Mutations in a minibinder against a phosphate ABC transporter substrate-binding protein

The target, a phosphate ABC transporter substrate-binding protein from a Gammaproteobacteria bacterium: MKLAHLTFWSFLVLFSGKLWAEEFLVIVHPDSSIKEADADSIKRLYLGKTSQLLGVRLTPADLPEGNSVRDAFYEKVVDKDASQLKAYWAQLIFTGGGSPPTVQNSDQTMVQWVLAKQNSIGYVSSSANTSNVKVIYRGSQ

The starting minibinder, 85 residues long: MSIEEFFEELLEEFRAKVEEKKEEIMAERESGGGEKILQALYKEQYPRFKKFAKEELGGENEEELEKELLKFAIRNLDIADEVLQ

The two are predicted to dock like this:
């Protein structure tokens, strides 16, 4: 007979969701021939396993270490946390030769860099102003 | 001299060299030239550390040597990130 008790518990469940999900957008130059890409192809490019995405040579860029959007991108797209990523690049530099992506210090700088460089790819927070660039992947989880 | 002491000596050398070449490293990155200078600085130190650590651990302790080499690589990369930010 206590309907208020059930409503109380349901209300608590509703408050527990989605408060800390980072959403990000993968962006390219507006004139790029790429319209969309899957996570695996973006992963291979960002790990330096290829220089091309869907047949287009692209230069990738990263947000800085410690940036929460970067952490979300790498966990969702690459399945590596910050320490795993650091170990990956440290090994590659010593044994295989290779360079991690260059760093753009903010969402704004990333958008500007992508606009200035036709063969570029980056990522930003979903709250960034991307009206002048092309979004090719959306990560929400 | 312990592995840890030599490790720290090489890290200090690396830090100093990265600081000395900071402008050139940053310019290389901005021009899209990659990390060639930073990689060259790593290559100056890696064989020296590997040789020392191998001698101190003995030739039959390959698992521990691999751990020490990975730690050295990670620490040098951390130093570069600290200096170049």
């Amino acid at each position: 007979m206590k309907l208020a008790h059930l409503t109380f518990w349901s209300f608590l469940v509703l408050f527990s969701g989605k408060l800390w999900a980072e959403e990000f957008l993968v962006i390219v130059h507006p004139d790029s021939s790429i319209k969309e890409a899957d996570a695996d192809s973006i992963k291979r490019l960002y790990l330096g396993k290829t220089s091309q995405l869907l047949g287009v040579r692209l230069t990738p860029a990263d947000l800085p270490e410690g940036n929460s959007v970067r952490d979300a991108f790498y966990e969702k797209v690459v399945d590596k946390d910050a320490s795993q990523l650091k170990a990956y690049w440290a090994q590659l530099i010593f044994t295989g030769g290779g360079s991690p992506p260059t760093v753009q210090n903010s969402d704004q700088t990333m958008v500007q860099w992508v606009l200035a460089k036709q063969n570029s790819i980056g990522y930003v927070s979903s709250s960034a102003n991307t009206s002048n660039v092309k979004v090719i992947y959306r990560g929400s989880q | 001299m312990s592995i840890e002491e030599f490790f720290e000596e090489l890290l200090e050398e690396f830090r100093a060299k990265v600081e000395e070449k900071k402008e050139e490293i940053m310019a290389e990155r901005e021009s899209g030239g990659g990390e060639k200078i930073l990689q060259a600085l790593y290559k100056e130190q890696y064989p020296r550390f590997k040789k020392f650590a191998k001698e101190e651990l003995g030739g039959e302790n390959e698992e521990e040597l691999e751990k020490e080499l990975l730690k050295f690589a990670i620490r040098n990369l951390d130093i570069a990130d600290e200096v170049l930010q």

The site centred on a helical stretch of the target from Lys86 to Phe94. On binder helix 2, Tyr42 lay against target Ile93 and Phe94, and Tyr46 against Phe94. On binder helix 3, Leu70, Ala73, Ile74 and Leu77 covered target Lys86, Ala87, Ala90, Gln91 and Phe94, while binder Asp78 and Asp81 formed salt bridges with that lysine. All structures and effects on binding were computed, not measured, and may be mistaken.

The first design, G34A + D78S, was predicted to destabilize the complex greatly relative to the start. Binder Gly34 had only grazed target Ser99, whereas Asp78 had paired with target Lys86, a charge interaction that serine cannot supply. The variant could not be placed reliably, and the two effects were not separable.

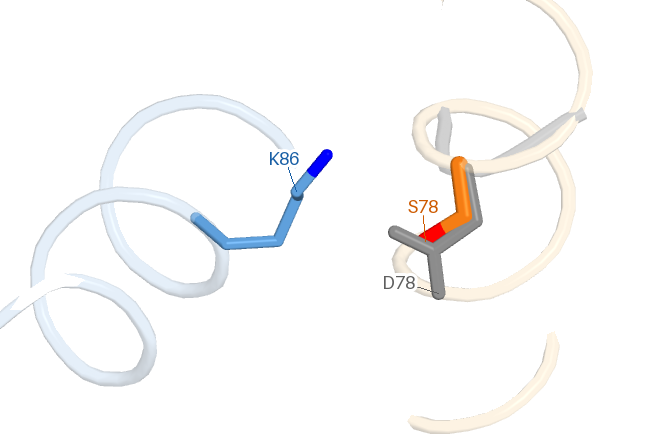
D78S near target Lys86, with the variant laid onto the earlier pose, the old side chain in gray, the new in orange and the target residue in blue. Here and below, any dashes link polar atoms that lie close in one sampled model; the text goes by what most predictions agree on, which may be fewer bonds.

A73H was predicted to destabilize the complex. The methyl group of binder Ala73 had fitted against target Ala90 and Phe94. Histidine gave no dependable pose, plausibly because its polar ring was too large for this close, nonpolar contact.

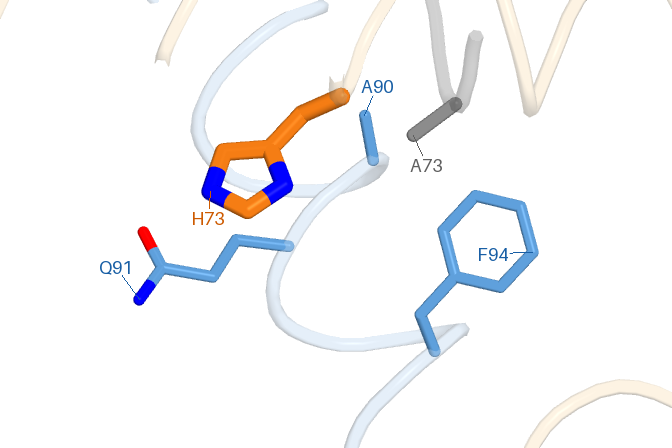
A73H with target Ala90, Gln91 and Phe94.

For L70M + A73V, the prediction was a less stable complex. Binder Leu70 had rested on target Gln91, a helical turn from binder Ala73, and the variant's placement was uncertain. Branched valine may have crowded the target helix, although the more flexible methionine could also have contributed.

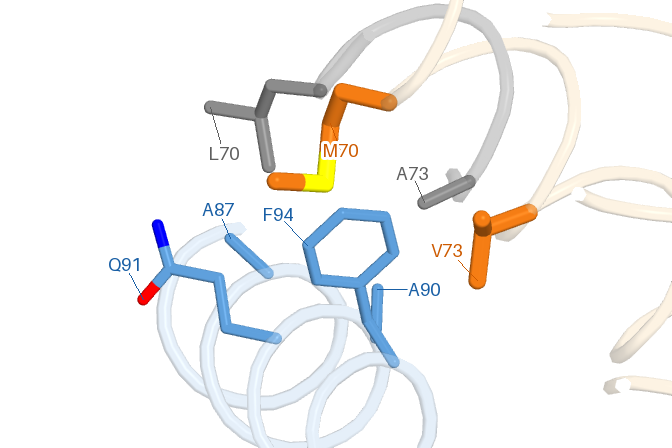
L70M + A73V with target Ala87, Ala90, Gln91 and Phe94.

E35K + Y42K had a destabilizing predicted effect. Binder Glu35 had been marginally in contact with target Ser99, while the Tyr42 ring had covered target Ile93 and Phe94. No reliable arrangement emerged, but trading an aromatic ring for a charge beside that hydrophobic patch was a likely cost.

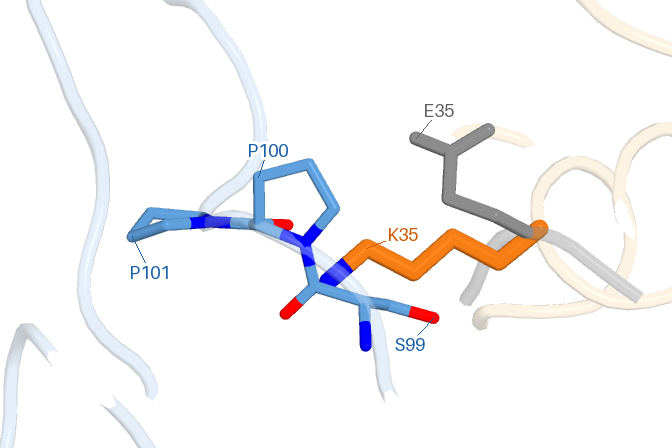
E35K, laid onto the earlier pose, with target Ser99, Pro100 and Pro101.

A large destabilization was predicted for E35I + Q39W. Both original binder residues had brushed target Ser99, and Gln39 had also approached target Ile93 and Gly98. Tryptophan may have been too bulky there, but without a trustworthy pose the cause remained open.

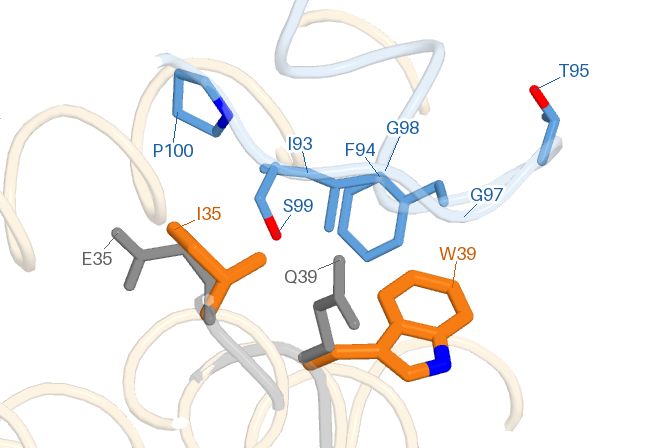
E35I + Q39W, laid onto the earlier pose, with target residues including Ile93, Gly98 and Ser99.

E35Q + N76L was predicted to stabilize the complex greatly. Binder Gln35 formed a hydrogen bond to the backbone of target Pro100; an amide can donate to a backbone carbonyl, which a glutamate carboxylate cannot. Binder Asn76 had skimmed target Phe94, and Leu76 made no lasting contact. The pose shifted, bringing Arg29 and Glu30 of binder helix 1 against target Val103 and Gln104, respectively. The contacts pointed to Gln35, although a contribution from leucine, which favors helices, was not excluded. Both mutations were carried forward in the running best.

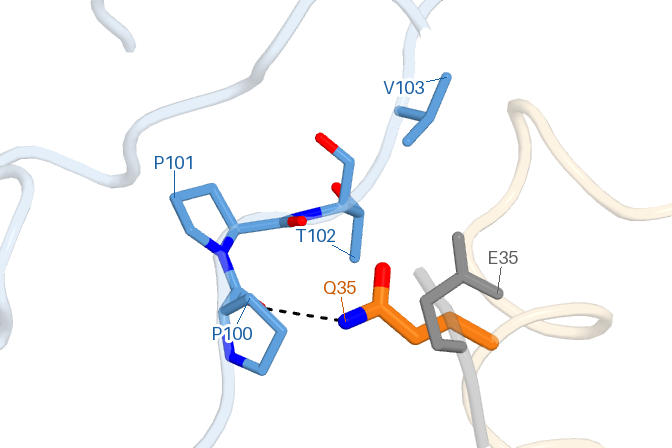
E35Q with target Pro100 to Val103, the old binder laid onto the new pose.

Against this running best, Q35G was predicted to be strongly destabilizing. Glycine removed the hydrogen bond to target Pro100, the pose moved, and binder Glu30 lost contacts with target Gln104 and the Asn105 backbone. This suggested that Gln35 helped hold the binder in register with the target loop, though glycine may also have loosened helix 2.

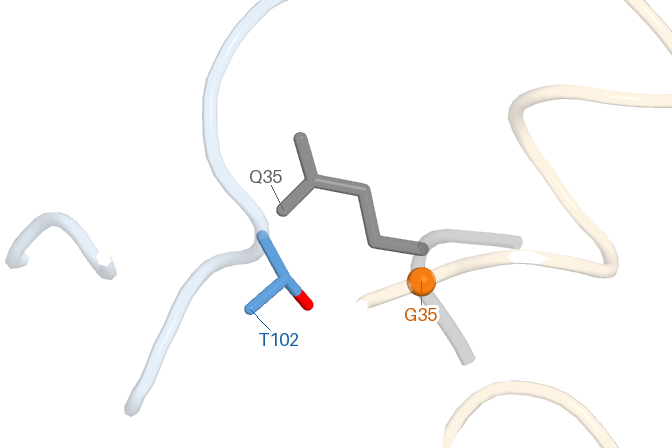
Q35G with target Thr102, the old binder laid onto the new pose.

I74L lowered the predicted stability of the complex. Binder Ile74 had sat on target Ala87, and leucine reached Lys86 and Ala90 as well, but binder Ala73 lost its contact with target Ala90. The wider reach apparently came at the expense of a neighbor's fit.

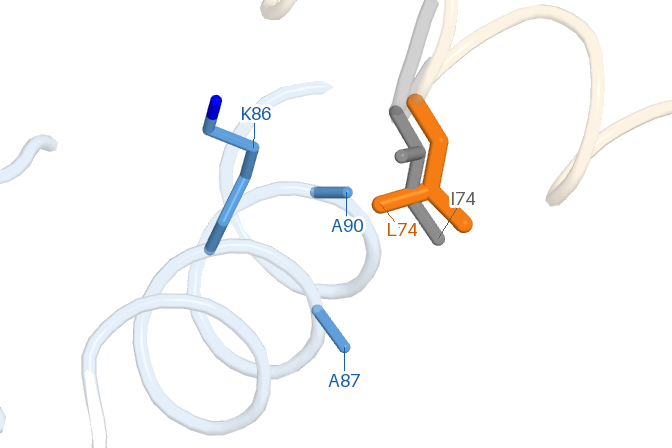
I74L with target Lys86, Ala87 and Ala90.

R29E + E30Q was predicted to destabilize the complex substantially. Binder position 29 exchanged packing against target Val103 for a hydrogen bond to its backbone. Binder Gln30 lay against target Trp113, replacing the glutamate's contacts with target Gln104, Asn105 and Thr109. In the shifted pose, binder Tyr42 gained contact with target Ile93, but Leu70 and Ile74 came away from target Gln91 and Ala87, so part of the cost probably arose on helix 3.

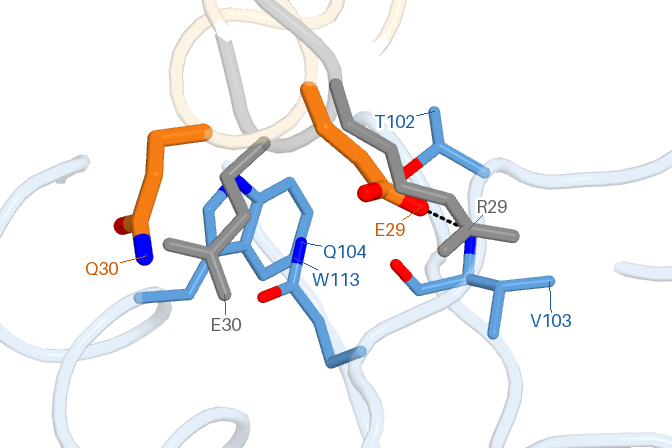
R29E + E30Q with target Thr102, Val103, Gln104 and Trp113, the old binder laid onto the new pose.

With Q39D, the complex was predicted to be less stable. Binder Asp39 hydrogen-bonded to target Ser99, which glutamine had scarcely reached, but binder Glu30 lost contacts with target Gln104 and the Asn105 backbone. Binder Asp78 also came near the like-charged target Glu65. The new bond may not have repaid these changes or the cost of stripping water from a carboxylate.

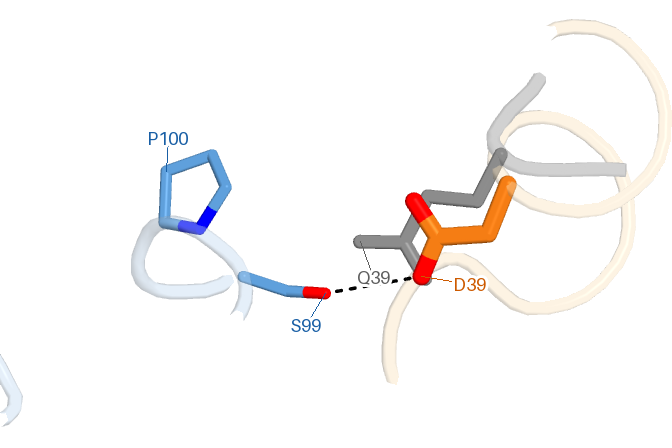
Q39D with target Ser99 and Pro100.

E30D + I74S caused a large predicted loss of stability. Aspartate shortened the binder side chain that had bonded to target Asn105 and Thr109, and serine removed the nonpolar bulk that had covered target Ala87. The variant had no well-defined pose, and either change could have been responsible.

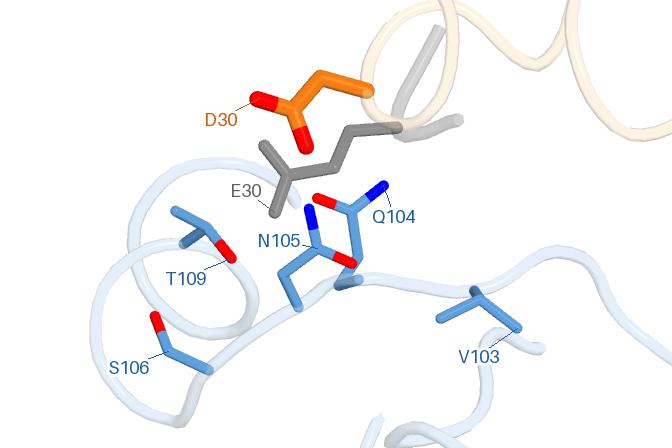
E30D, laid onto the earlier pose, with target Val103 to Ser106 and Thr109.

Y46H + L69F was predicted to destabilize the complex. Binder His46 kept the tyrosine's packing against target Phe94 and added a hydrogen bond to its backbone, and binder Phe69 reached the same residue, where leucine had made no steady contact. However, binder Glu30 lost contacts with target Gln104 and the Asn105 backbone. Added contact around Phe94 may have disturbed the fit along the loop.

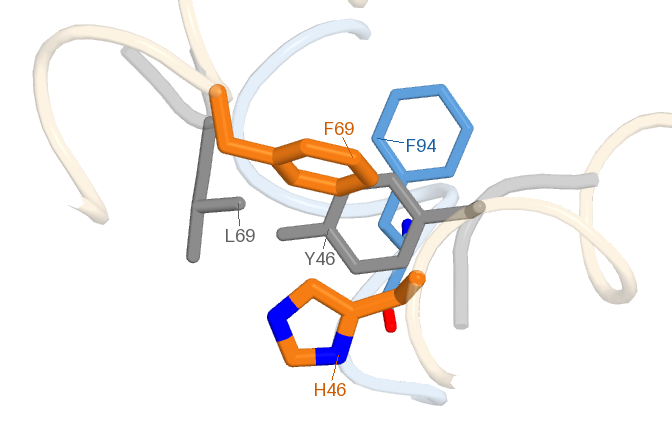
Y46H + L69F with target Phe94, the old binder laid onto the new pose.

For D78Q, the predicted destabilization was large. Binder Gln78 still lay against target Lys86 but could not form the salt bridge, and binder Gln35 lost its bond to target Pro100. As a single mutation, this suggested that the negative charge mattered beyond simple contact with the lysine.

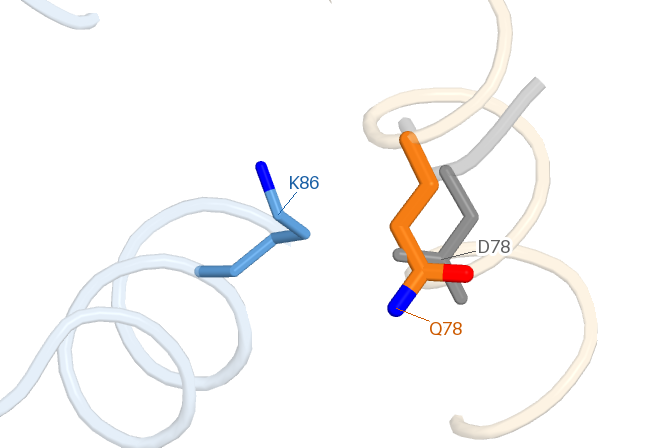
D78Q with target Lys86.

Q39I was predicted to stabilize the complex and joined the running best. Binder Ile39, like the glutamine before it, only grazed target Ser99, so the contacts did not explain the gain. A moderately sized nonpolar side chain may have suited this edge of the interface.

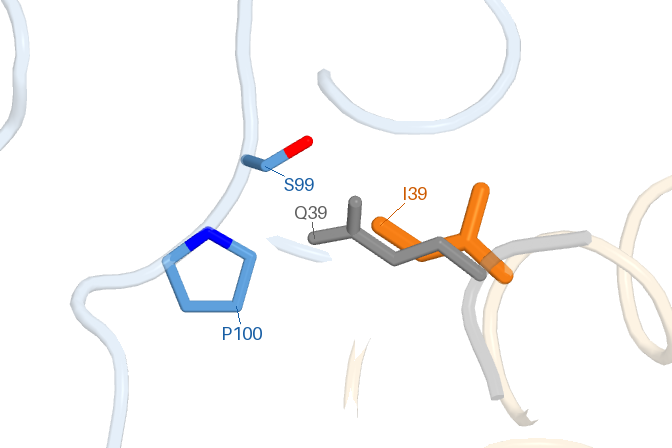
Q39I with target Ser99 and Pro100.

I25L + E30P raised the predicted stability further, and both mutations were kept. Neither side chain at binder position 25 had a steady target contact. Binder Pro30 gave up the glutamate's hydrogen bonds and only lightly touched target Gln104 and Trp113, while binder Arg29 gained a backbone hydrogen bond to Gln104. Proline may have fixed the backbone in a shape favoring that bond, or Leu25 may have improved packing within the binder. In either case, the glutamate's contacts appeared replaceable.

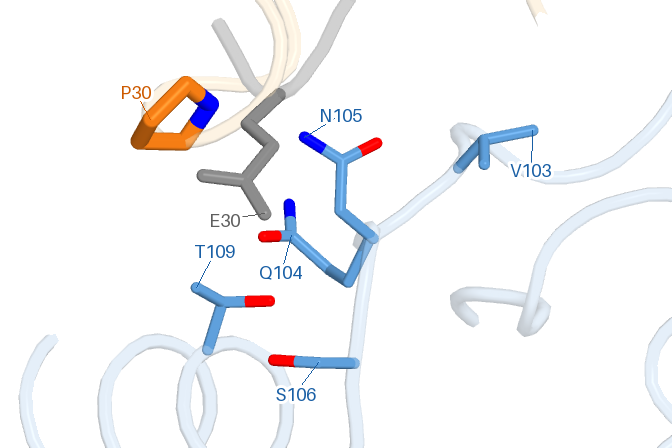
E30P with target Val103 to Ser106 and Thr109.

A73G + D78N was predicted to destabilize the complex sharply. Binder Gly73 hardly reached target Ala90 and Phe94, and binder Asn78 offered target Lys86 a neutral hydrogen bond in place of the salt bridge. Binder Leu76 settled against target Phe94, while Leu77 lost contact with target Ile93. Both packing and charge pairing were thus reduced.

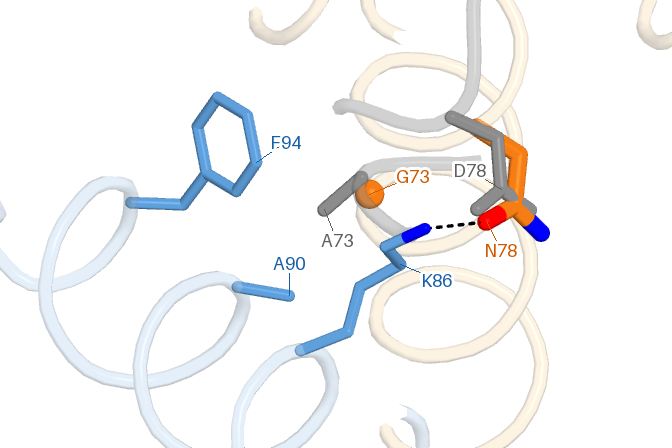
A73G + D78N with target Lys86, Ala90 and Phe94.

F14N + D78N gave a much less stable predicted complex than the running best. Binder Phe14 had made no steady target contact, so a polar replacement may have weakened the binder's own fold, while Asn78 again removed a charge facing target Lys86. No reliable pose was available to distinguish these explanations.

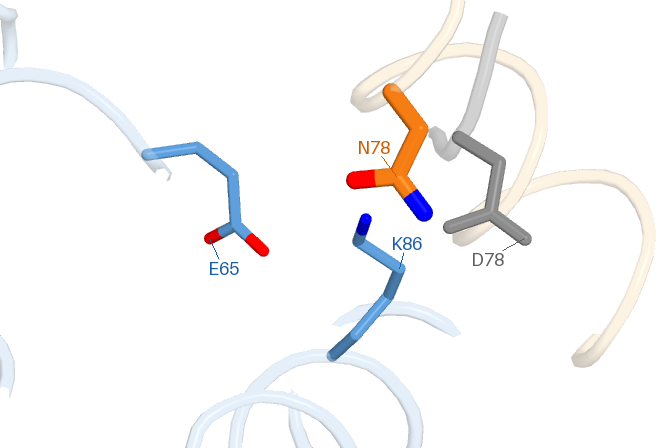
D78N, laid onto the earlier pose, with target Glu65 and Lys86.

A73G alone was predicted to destabilize the complex. Removing the methyl group left little contact with target Ala90 and Phe94. A backbone hydrogen bond from binder Pro30 to target Gln104 and packing of binder Leu76 against target Phe94 evidently did not compensate. The loss was smaller than for A73G + D78N, implying that D78N had carried its own cost.

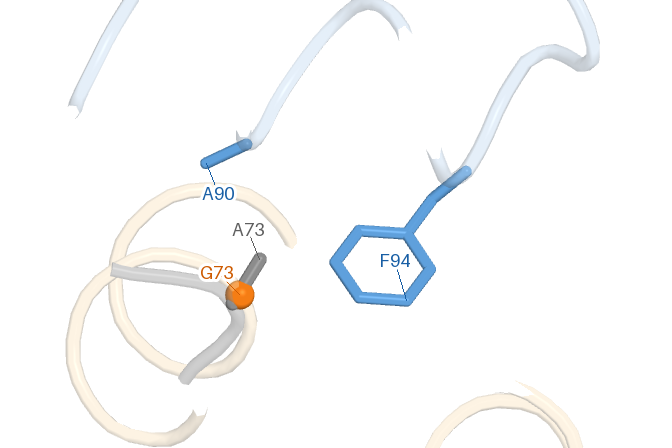
A73G with target Ala90 and Phe94.

The best design overall carried I25L + E30P + E35Q + Q39I + N76L: MSIEEFFEELLEEFRAKVEEKKEELMAERPSGGGQKILIALYKEQYPRFKKFAKEELGGENEEELEKELLKFAIRLLDIADEVLQ

Its complex was predicted to be far more stable than the starting one, and its interface was modelled with confidence. Helices 2 and 3 still covered the target helix, with binder Ile39 now against target Ile93 and Ser99, while binder Gln35 and Arg29 engaged the target loop between Pro100 and Asn105.

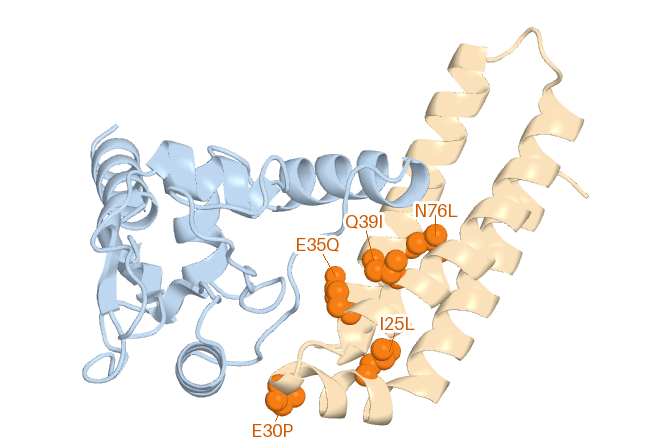
The whole final complex, with the target in pale blue, the binder in pale orange and side chains that differ from the start as orange spheres.

Taken together, the predictions favored a binder that held both the target helix and the loop after it. Target Lys86 called for negative charge at binder position 78, supported by Asp81, which was not varied. The nonpolar surface from target Ala87 to Phe94 was best matched by alanine at binder position 73, neither larger nor smaller, and isoleucine at 74. Binder Tyr42, Tyr46, Leu70 and Leu77 completed that face, though none was tested alone. Along the loop, the predictions favored a hydrogen-bonding glutamine at binder position 35, a medium nonpolar side chain at 39 and, less cleanly isolated, Arg29 followed by proline. They argued against neutralizing Asp78, removing the Gln35 side chain, placing an acid at 39, or adding local contacts that cost others across the interface.